Our target is a phosphoesterase from the TACK group of archaea.

Target sequence: MRVLVVSDTHVPVLARKLPDQLLEEAQACSAILHAGDLVSSGVLDQLSGLVPTYAVHGNQDSPTVRARLPSHLTVTLGKWTIGIVHGHEGRGMYTEDRAFNAFTSQRVDIIVFGHSHQPMNMKREGVLMFNPGSPVAGRGGQGNTYGLLELGDSVDSKIVRVT

Starting binder: QEINKLESSSGGLPIVIEAYSDSKYFPKPPTKEDLEKAKKAAEKVAKEAKKKGFDEARAVVLNTKKGKSAILYLKSKKDPPGSWTAKGIDLDQ

Predicted complex (target, then binder):
Amino acid sequence: MRVLVVSDTHVPVLARKLPDQLLEEAQACSAILHAGDLVSSGVLDQLSGLVPTYAVHGNQDSPTVRARLPSHLTVTLGKWTIGIVHGHEGRGMYTEDRAFNAFTSQRVDIIVFGHSHQPMNMKREGVLMFNPGSPVAGRGGQGNTYGLLELGDSVDSKIVRVT
Amino acid sequence: QEINKLESSSGGLPIVIEAYSDSKYFPKPPTKEDLEKAKKAAEKVAKEAKKKGFDEARAVVLNTKKGKSAILYLKSKKDPPGSWTAKGIDLDQ
């Protein structure tokens, strides 16, 4: 199954709308994961109208969004257990440390996180650490990005640049 | 925000069934039949969820462009505040 992974969309604060490329990709996916900083409930509703959307709130999210979403989410898609957290709070100096530490008491296969606006696609202690970056406000020189997961007998993960 | 809601309890687990009703992004709101299907699906999971230590369930019904589904959210008082577990349900079966 193909899963769209997005974070730090910051609509309408940093961008008027989600990129068309992202919305087109979503229609080819079975699910969406959003790691927080949406910012408006309109983003959540728009994505949820396309496919099942699993989201957490981040530090910039509106009160309406924070009321509707968890801070931490565990979801099983196929045989894969995915932890989702924004990464703005918790134990650790760097965002990826906070995200990793959020799921140490629970075995997960993949940790999806955000906050830094910098993509990451690497394994740590057998867990895939996956930050899709931001599709509107990328940092660290990799441009604006989102992620894709192909969940089958194995996990294929990639970061996709918005053009 | 007029959310269609059903309430249920099965195996000692309180269950709330909700639907997204913003018509701008949901061209057809979920029907009563959709809510009842989600309720039955949540009730089937309720006994096992209670056994695993979950204390409440909430099903959100989705009428997506690709079909009807629900997301079942489970919470436990034993988990850190704001930590949920999610499971997808296909309602078109």

Every structure and effect we discuss comes from computation, and none from experiment.

We begin by altering the binder with D22S, R58I, G82P and A86V. Its predicted grip is thereby greatly loosened, and no reliable complex emerges. In the parent, our best design so far, G82 and A86 make backbone hydrogen bonds to the target's S71, H72 and T74. Proline at 82 lacks an amide hydrogen and valine at 86 adds bulk, so either might upset that pairing.

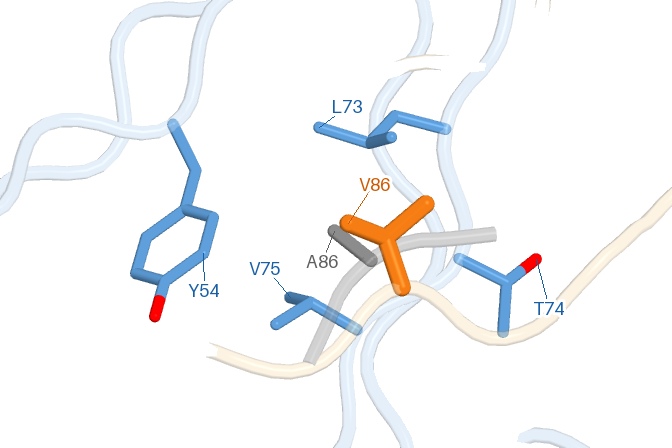
A86V with the target's Y54, L73, T74 and V75; in the close-ups, old side chains are gray, new ones orange and target residues blue. Throughout, dashed lines are the polar contacts of just the one model drawn; the text follows the consensus of the predictions, so the two can differ.

The S23P, W84Y mutant should bind more avidly than the parent. Position 23 has no steady contact either way. Tyrosine at 84 gives up tryptophan's contacts with the target's R68 and L69, but keeps P70 and the backbone bonds to H72 and T74. The smaller ring may fit better, or proline may stiffen its loop. We carry both forward.

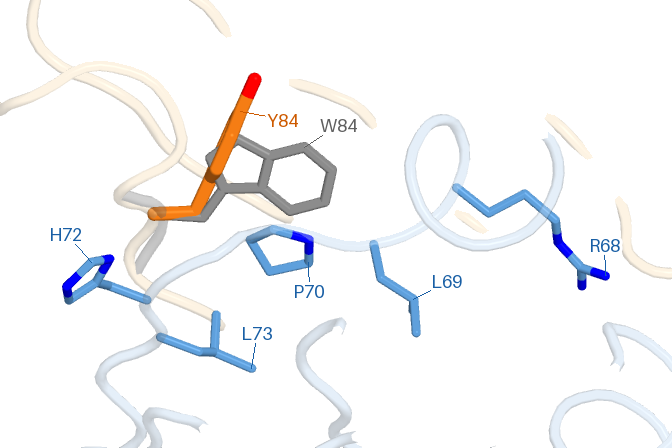
W84Y with the target's R68, L69, P70, H72 and L73.

If we introduce F26Y and Y73F, we expect looser binding. The new hydroxyl at 26 hydrogen-bonds to the target's D45, and F73 still rests against the target's L73. However, the binder's Y20 loses the target's S48, and its Y25 loses G42. An added hydrogen bond, it seems, need not pay for disturbed packing.

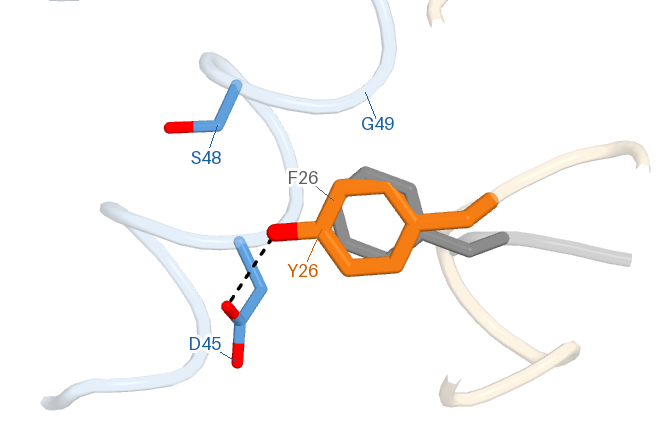
F26Y with the target's D45, S48 and G49.

Next we alter the binder by Q1L, I71V and A86P. Its modelled grip weakens sharply, leaving no dependable placement. Q1 only grazes the target in the parent, while I71 leans on the target's Y54. Valine shortens that reach, and proline at 86 probably disrupts the strand's backbone pairing with the target's T74.

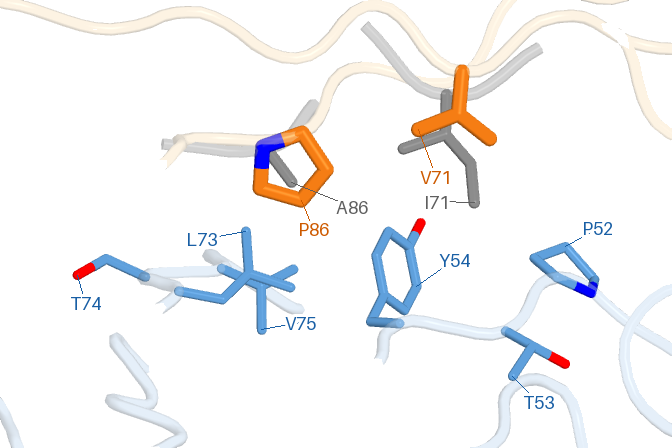
A86P and I71V with the target's P52, T53, Y54, L73, T74 and V75.

The R58F, T85S mutant should bind less avidly than the parent. Position 85 remains marginal, and phenylalanine at 58 loses arginine's faint contact with the target's R68. Elsewhere, the binder's Y20 slips off the target's S48 and R68, and its F26 off D45, suggesting an indirect cost.

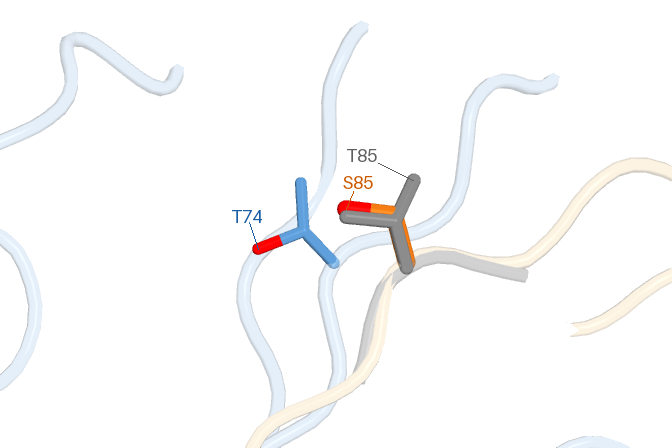
T85S with the target's T74.

With D22N, K28S, L62Q and N63I, the prediction is tighter binding. D22 sits close to the target's D45, like charge against like; asparagine replaces that repulsion with a hydrogen bond. Glutamine at 62 keeps leucine's contact with the target's S48 and adds a hydrogen bond to the T53 backbone. Positions 28 and 63 make little or no contact, while the binder's Y73 gains the target's P70. The new polar pairings are plausible contributors, though neither is tested alone. All four substitutions join the parent.

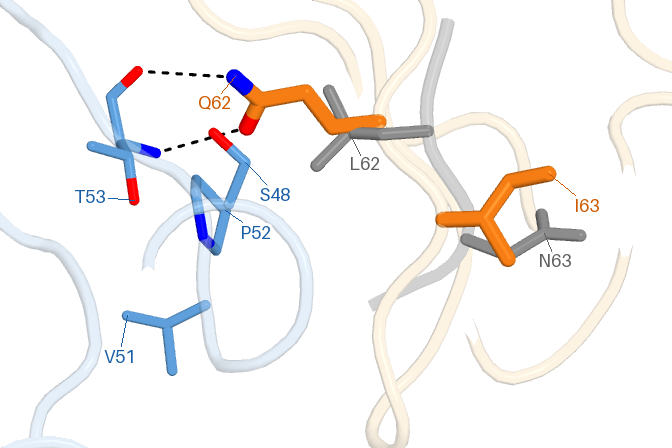
L62Q and N63I with the target's S48, V51, P52 and T53.

Now the binder receives Y25A, S83L, A86E and K87R. Its computed grip is greatly loosened, with no trustworthy complex to inspect. Positions 83 and 87 are peripheral in the parent, but alanine at 25 removes a ring that covers the target's G42, D45 and Q46. Glutamate at 86 would also push a charge among the target's largely nonpolar Y54, L73 and V75.

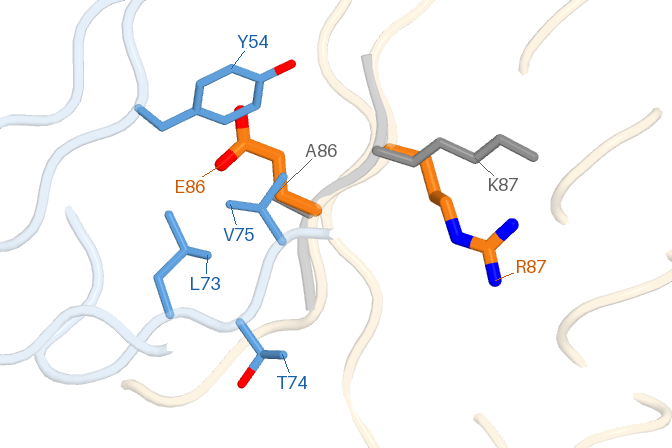
A86E and K87R, laid onto the earlier design's pose, with the target's Y54, L73, T74 and V75.

The I71F, Y84L mutant should bind far less avidly than the parent. Leucine keeps the contacts of position 84, and phenylalanine at 71 spreads from the target's Y54 onto P52 and T53. Meanwhile, the binder's Y73 loses the target's P70, and its Q1 loses a hydrogen bond to R68. The larger ring may nudge the binder out of its seat.

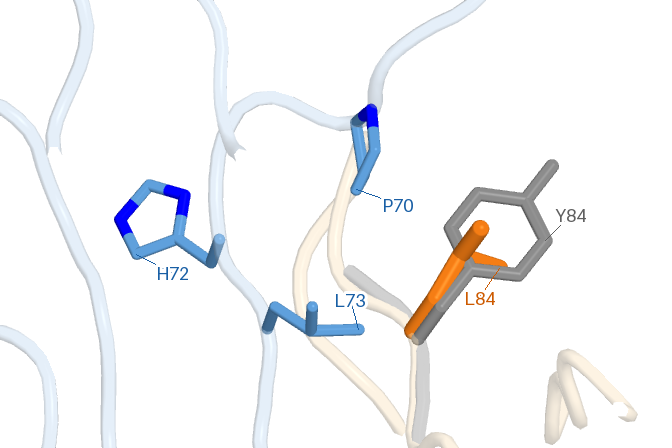
Y84L with the target's P70, H72 and L73.

If we introduce I71S and G82K, we expect much looser binding. Serine hardly reaches the target's Y54. Lysine at 82 finds the target's P70 and the backbone of its R66, but loses glycine's backbone pairing with H72. The new contacts apparently cannot make up for lost packing and a disturbed entry into the binder's pairing strand.

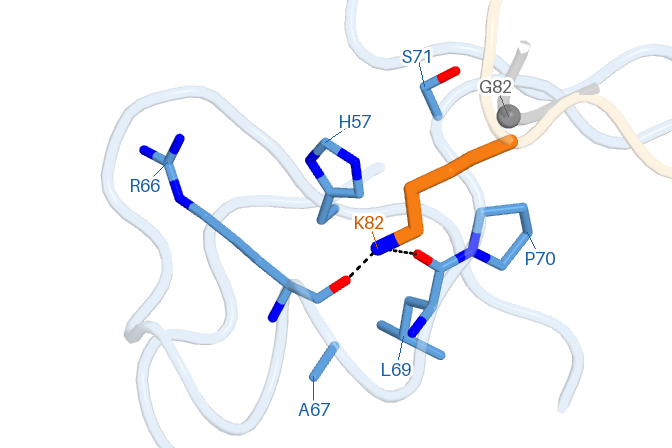
G82K with the target's H57, R66, A67, L69, P70 and S71.

We alter the binder by Y20P, N22P and Y84F, and its predicted hold slackens greatly. F84 keeps tyrosine's contacts. Proline at 20, however, gives up the target's R68, and proline at 22 gives up the hydrogen bond to D45. Position 20 lies in a strand, where proline may also damage the fold.

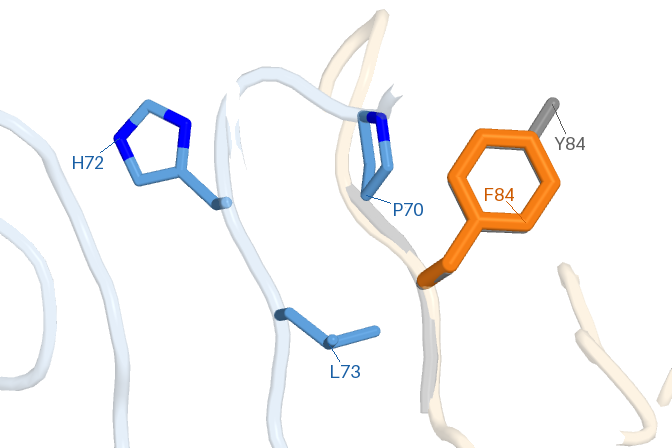
Y84F with the target's P70, H72 and L73.

The S69Y, Y84D mutant should bind about as well as the parent, which we keep. Tyrosine at 69 settles against the target's P52, which serine only brushes. Even aspartate at 84 retains the target's P70 and the backbone bonds to H72 and T74. A ring at 84 therefore looks dispensable, although a gain at 69 could be masking a cost.

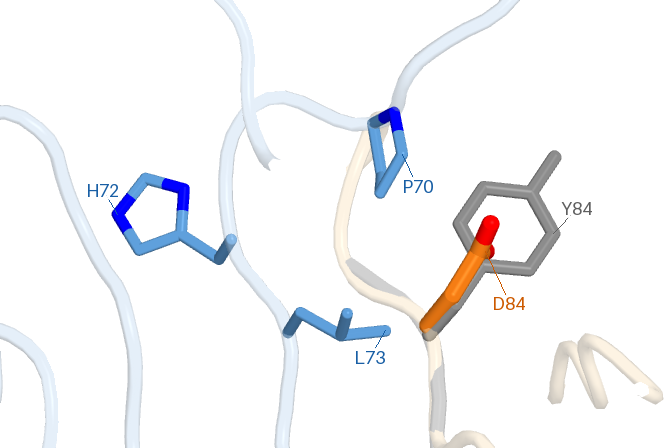
Y84D with the target's P70, H72 and L73.

Introduce Y20F, P27A, Q62E and K66E, and we expect much weaker binding. Position 27 stays out of contact, and F20 lets go of the target's R68. Q62 and K66 hydrogen-bond to the target's backbone, at T53 and at Q27 and C29 respectively, and the glutamates lose those bonds. This makes sense if the partners are carbonyl oxygens, since a carboxylate has no hydrogen to donate.

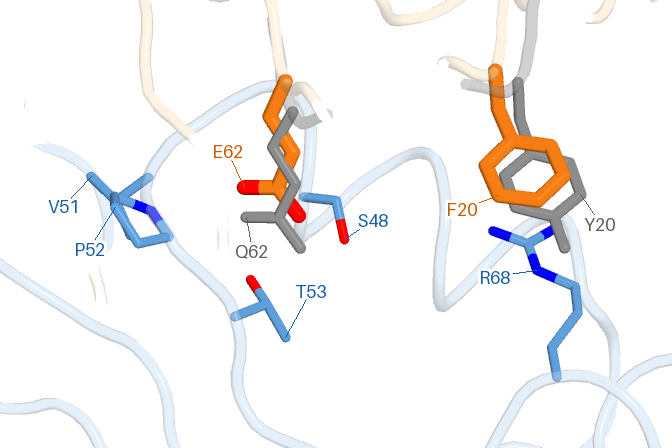
Q62E and Y20F with the target's S48, V51, P52, T53 and R68.

In this round the binder takes R58P, I63Q and G88E. Its modelled grip is greatly loosened. Position 63 remains marginal, and E88 gains contact with the target's P52. Proline, though, removes the hydrogen bond that R58 now makes to the backbone of the target's R68, and may distort its own strand. The binder's Y25, K66 and Y73 also lose contacts, suggesting a wider shift.

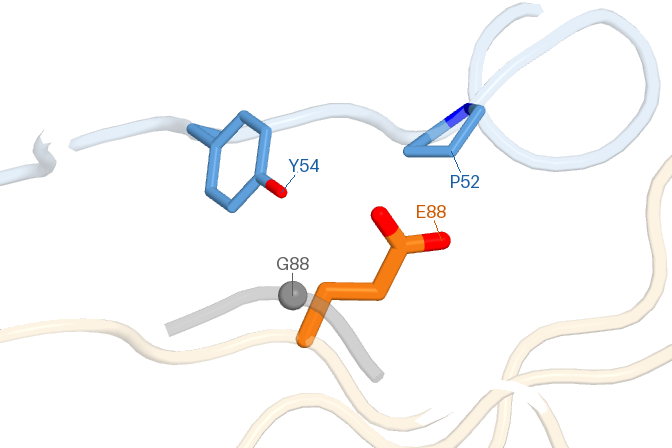
G88E with the target's P52 and Y54.

The I63V, A86I mutant should bind far less avidly than the parent. The contacts do not explain this: position 63 still skims the target's S48 and G49, and I86 keeps all of alanine's partners. Crowding at 86 is a reasonable guess, since the rounds with valine, proline and glutamate there also fare very poorly.

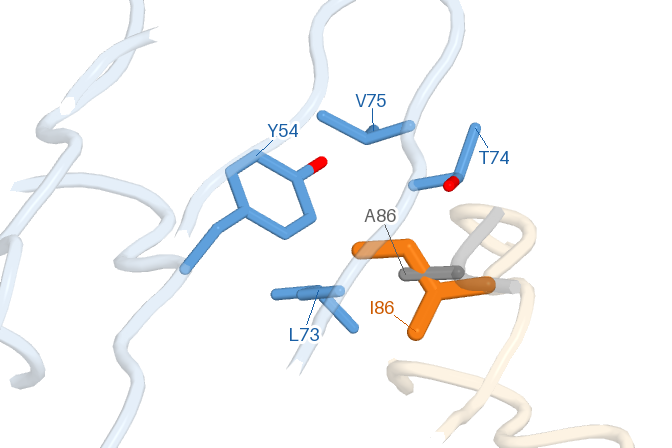
A86I with the target's Y54, L73, T74 and V75.

If we introduce Y25H, K66F, Y84N and A86Y, the forecast is much looser binding, without a credible docked structure. Histidine shrinks the ring lying on the target's helix around D45, and phenylalanine cannot make K66's side-chain hydrogen bonds. Asparagine at 84 resembles the tolerated aspartate, whereas tyrosine at 86 again puts bulk in alanine's place. We cannot apportion the loss.

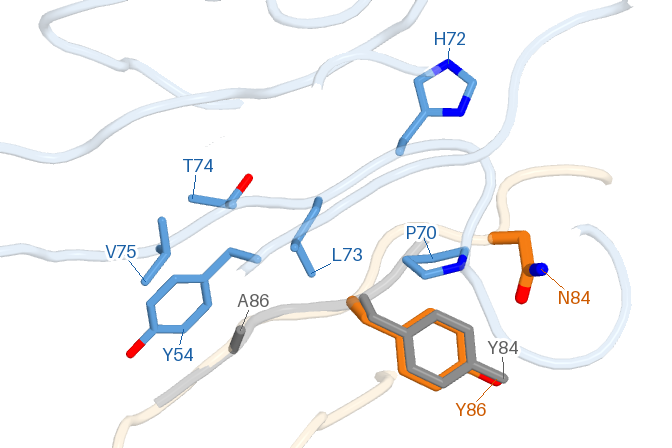
A86Y and Y84N, laid onto the earlier design's pose, with the target's Y54, P70, H72, L73, T74 and V75.

Altering the binder by Q1M, N22D and Y84F loosens its predicted grip. Methionine loses Q1's hydrogen bond to the target's R68, and aspartate at 22 loses the bond to D45, while F84 preserves its contacts. This fits our earlier inference that a neutral donor suits D45 better than another acid.

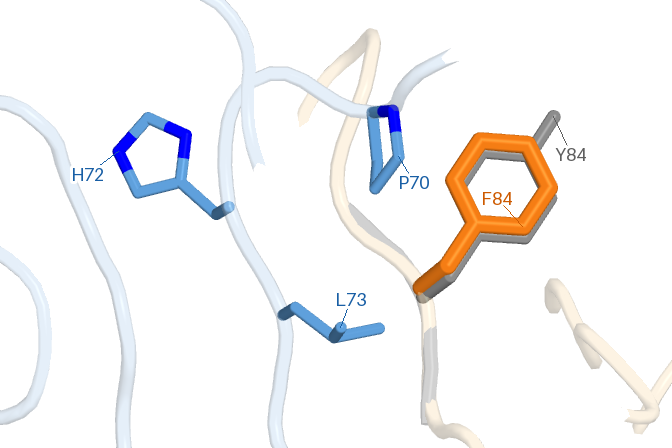
Y84F with the target's P70, H72 and L73.

The L13I, S69V, D90N mutant should bind more avidly than the parent. Positions 13 and 90 have no steady contact before or after, but valine at 69 nestles against the target's P52. The binder's T64 shifts from the target's G49 and L50 onto P52, and its K65 gains a backbone bond with L50. Tyrosine at 69 also reaches P52, without a net gain, so that contact alone may not be the explanation. We carry all three forward.

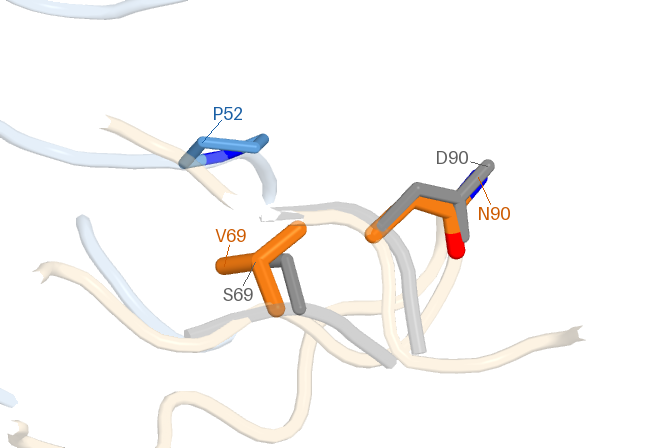
S69V and D90N with the target's P52.

With Q62Y and T64Y, we expect looser binding. Y64 covers more of the target, from G49 through P52, but Y62 forfeits the hydrogen bond to T53, and the binder's K65 loses its backbone bond and packing with L50. The extra aromatic surface seems a poor trade for those polar links.

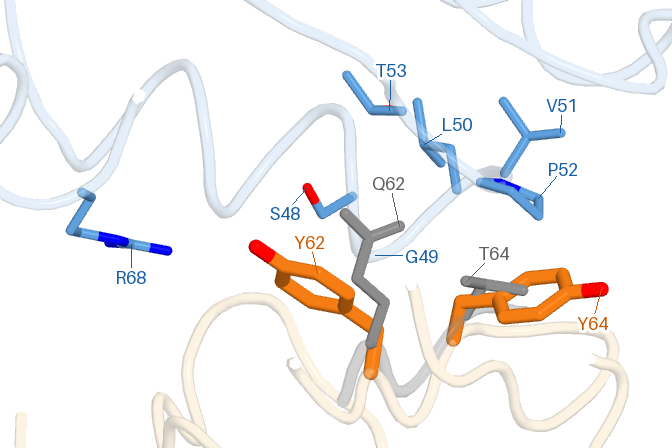
T64Y and Q62Y with the target's S48, G49, L50, V51, P52, T53 and R68.

The best design overall thus carries L13I, D22N, S23P, K28S, L62Q, N63I, S69V, W84Y and D90N. It is predicted to bind far better than the starting binder, with a confidently modelled interface.

Final binder: QEINKLESSSGGIPIVIEAYSNPKYFPSPPTKEDLEKAKKAAEKVAKEAKKKGFDEARAVVQITKKGKVAILYLKSKKDPPGSYTAKGINLDQ

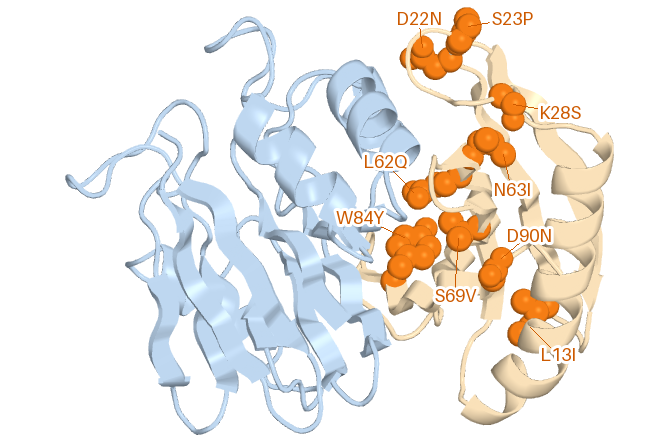
The final complex, with the target pale blue, the binder pale orange and side chains that differ from the start as orange spheres.

So what does this target want? The predictions favor a binder whose backbone, at positions 82, 84 and 86, pairs with the target's S71, H72 and T74. They favor glycine at 82 and alanine at 86, facing the target's Y54, L73 and V75. Tyrosine serves at 84, though the side chain there appears more negotiable. Alongside, the favored binder sets isoleucine at 71 against the target's Y54, tyrosine at 73 against P70 and L73, and compact T64 and V69 against P52.

Around the target's D45, the predictions favor neutral asparagine at 22, flanked by aromatic Y25 and F26. The binder's Y20 lies against the target's R68, and its R58, Q62, K65 and K66 hydrogen-bond to the target's backbone, with donor side chains preferred at 58, 62 and 66.

Because substitutions always come in groups, the cautions are inferences too. The predictions argue against anything larger than alanine at 86, proline in the interface strands or at 82, acids at 22, 62 or 66, and large rings that gain surface while displacing the hydrogen bonds and packing around them.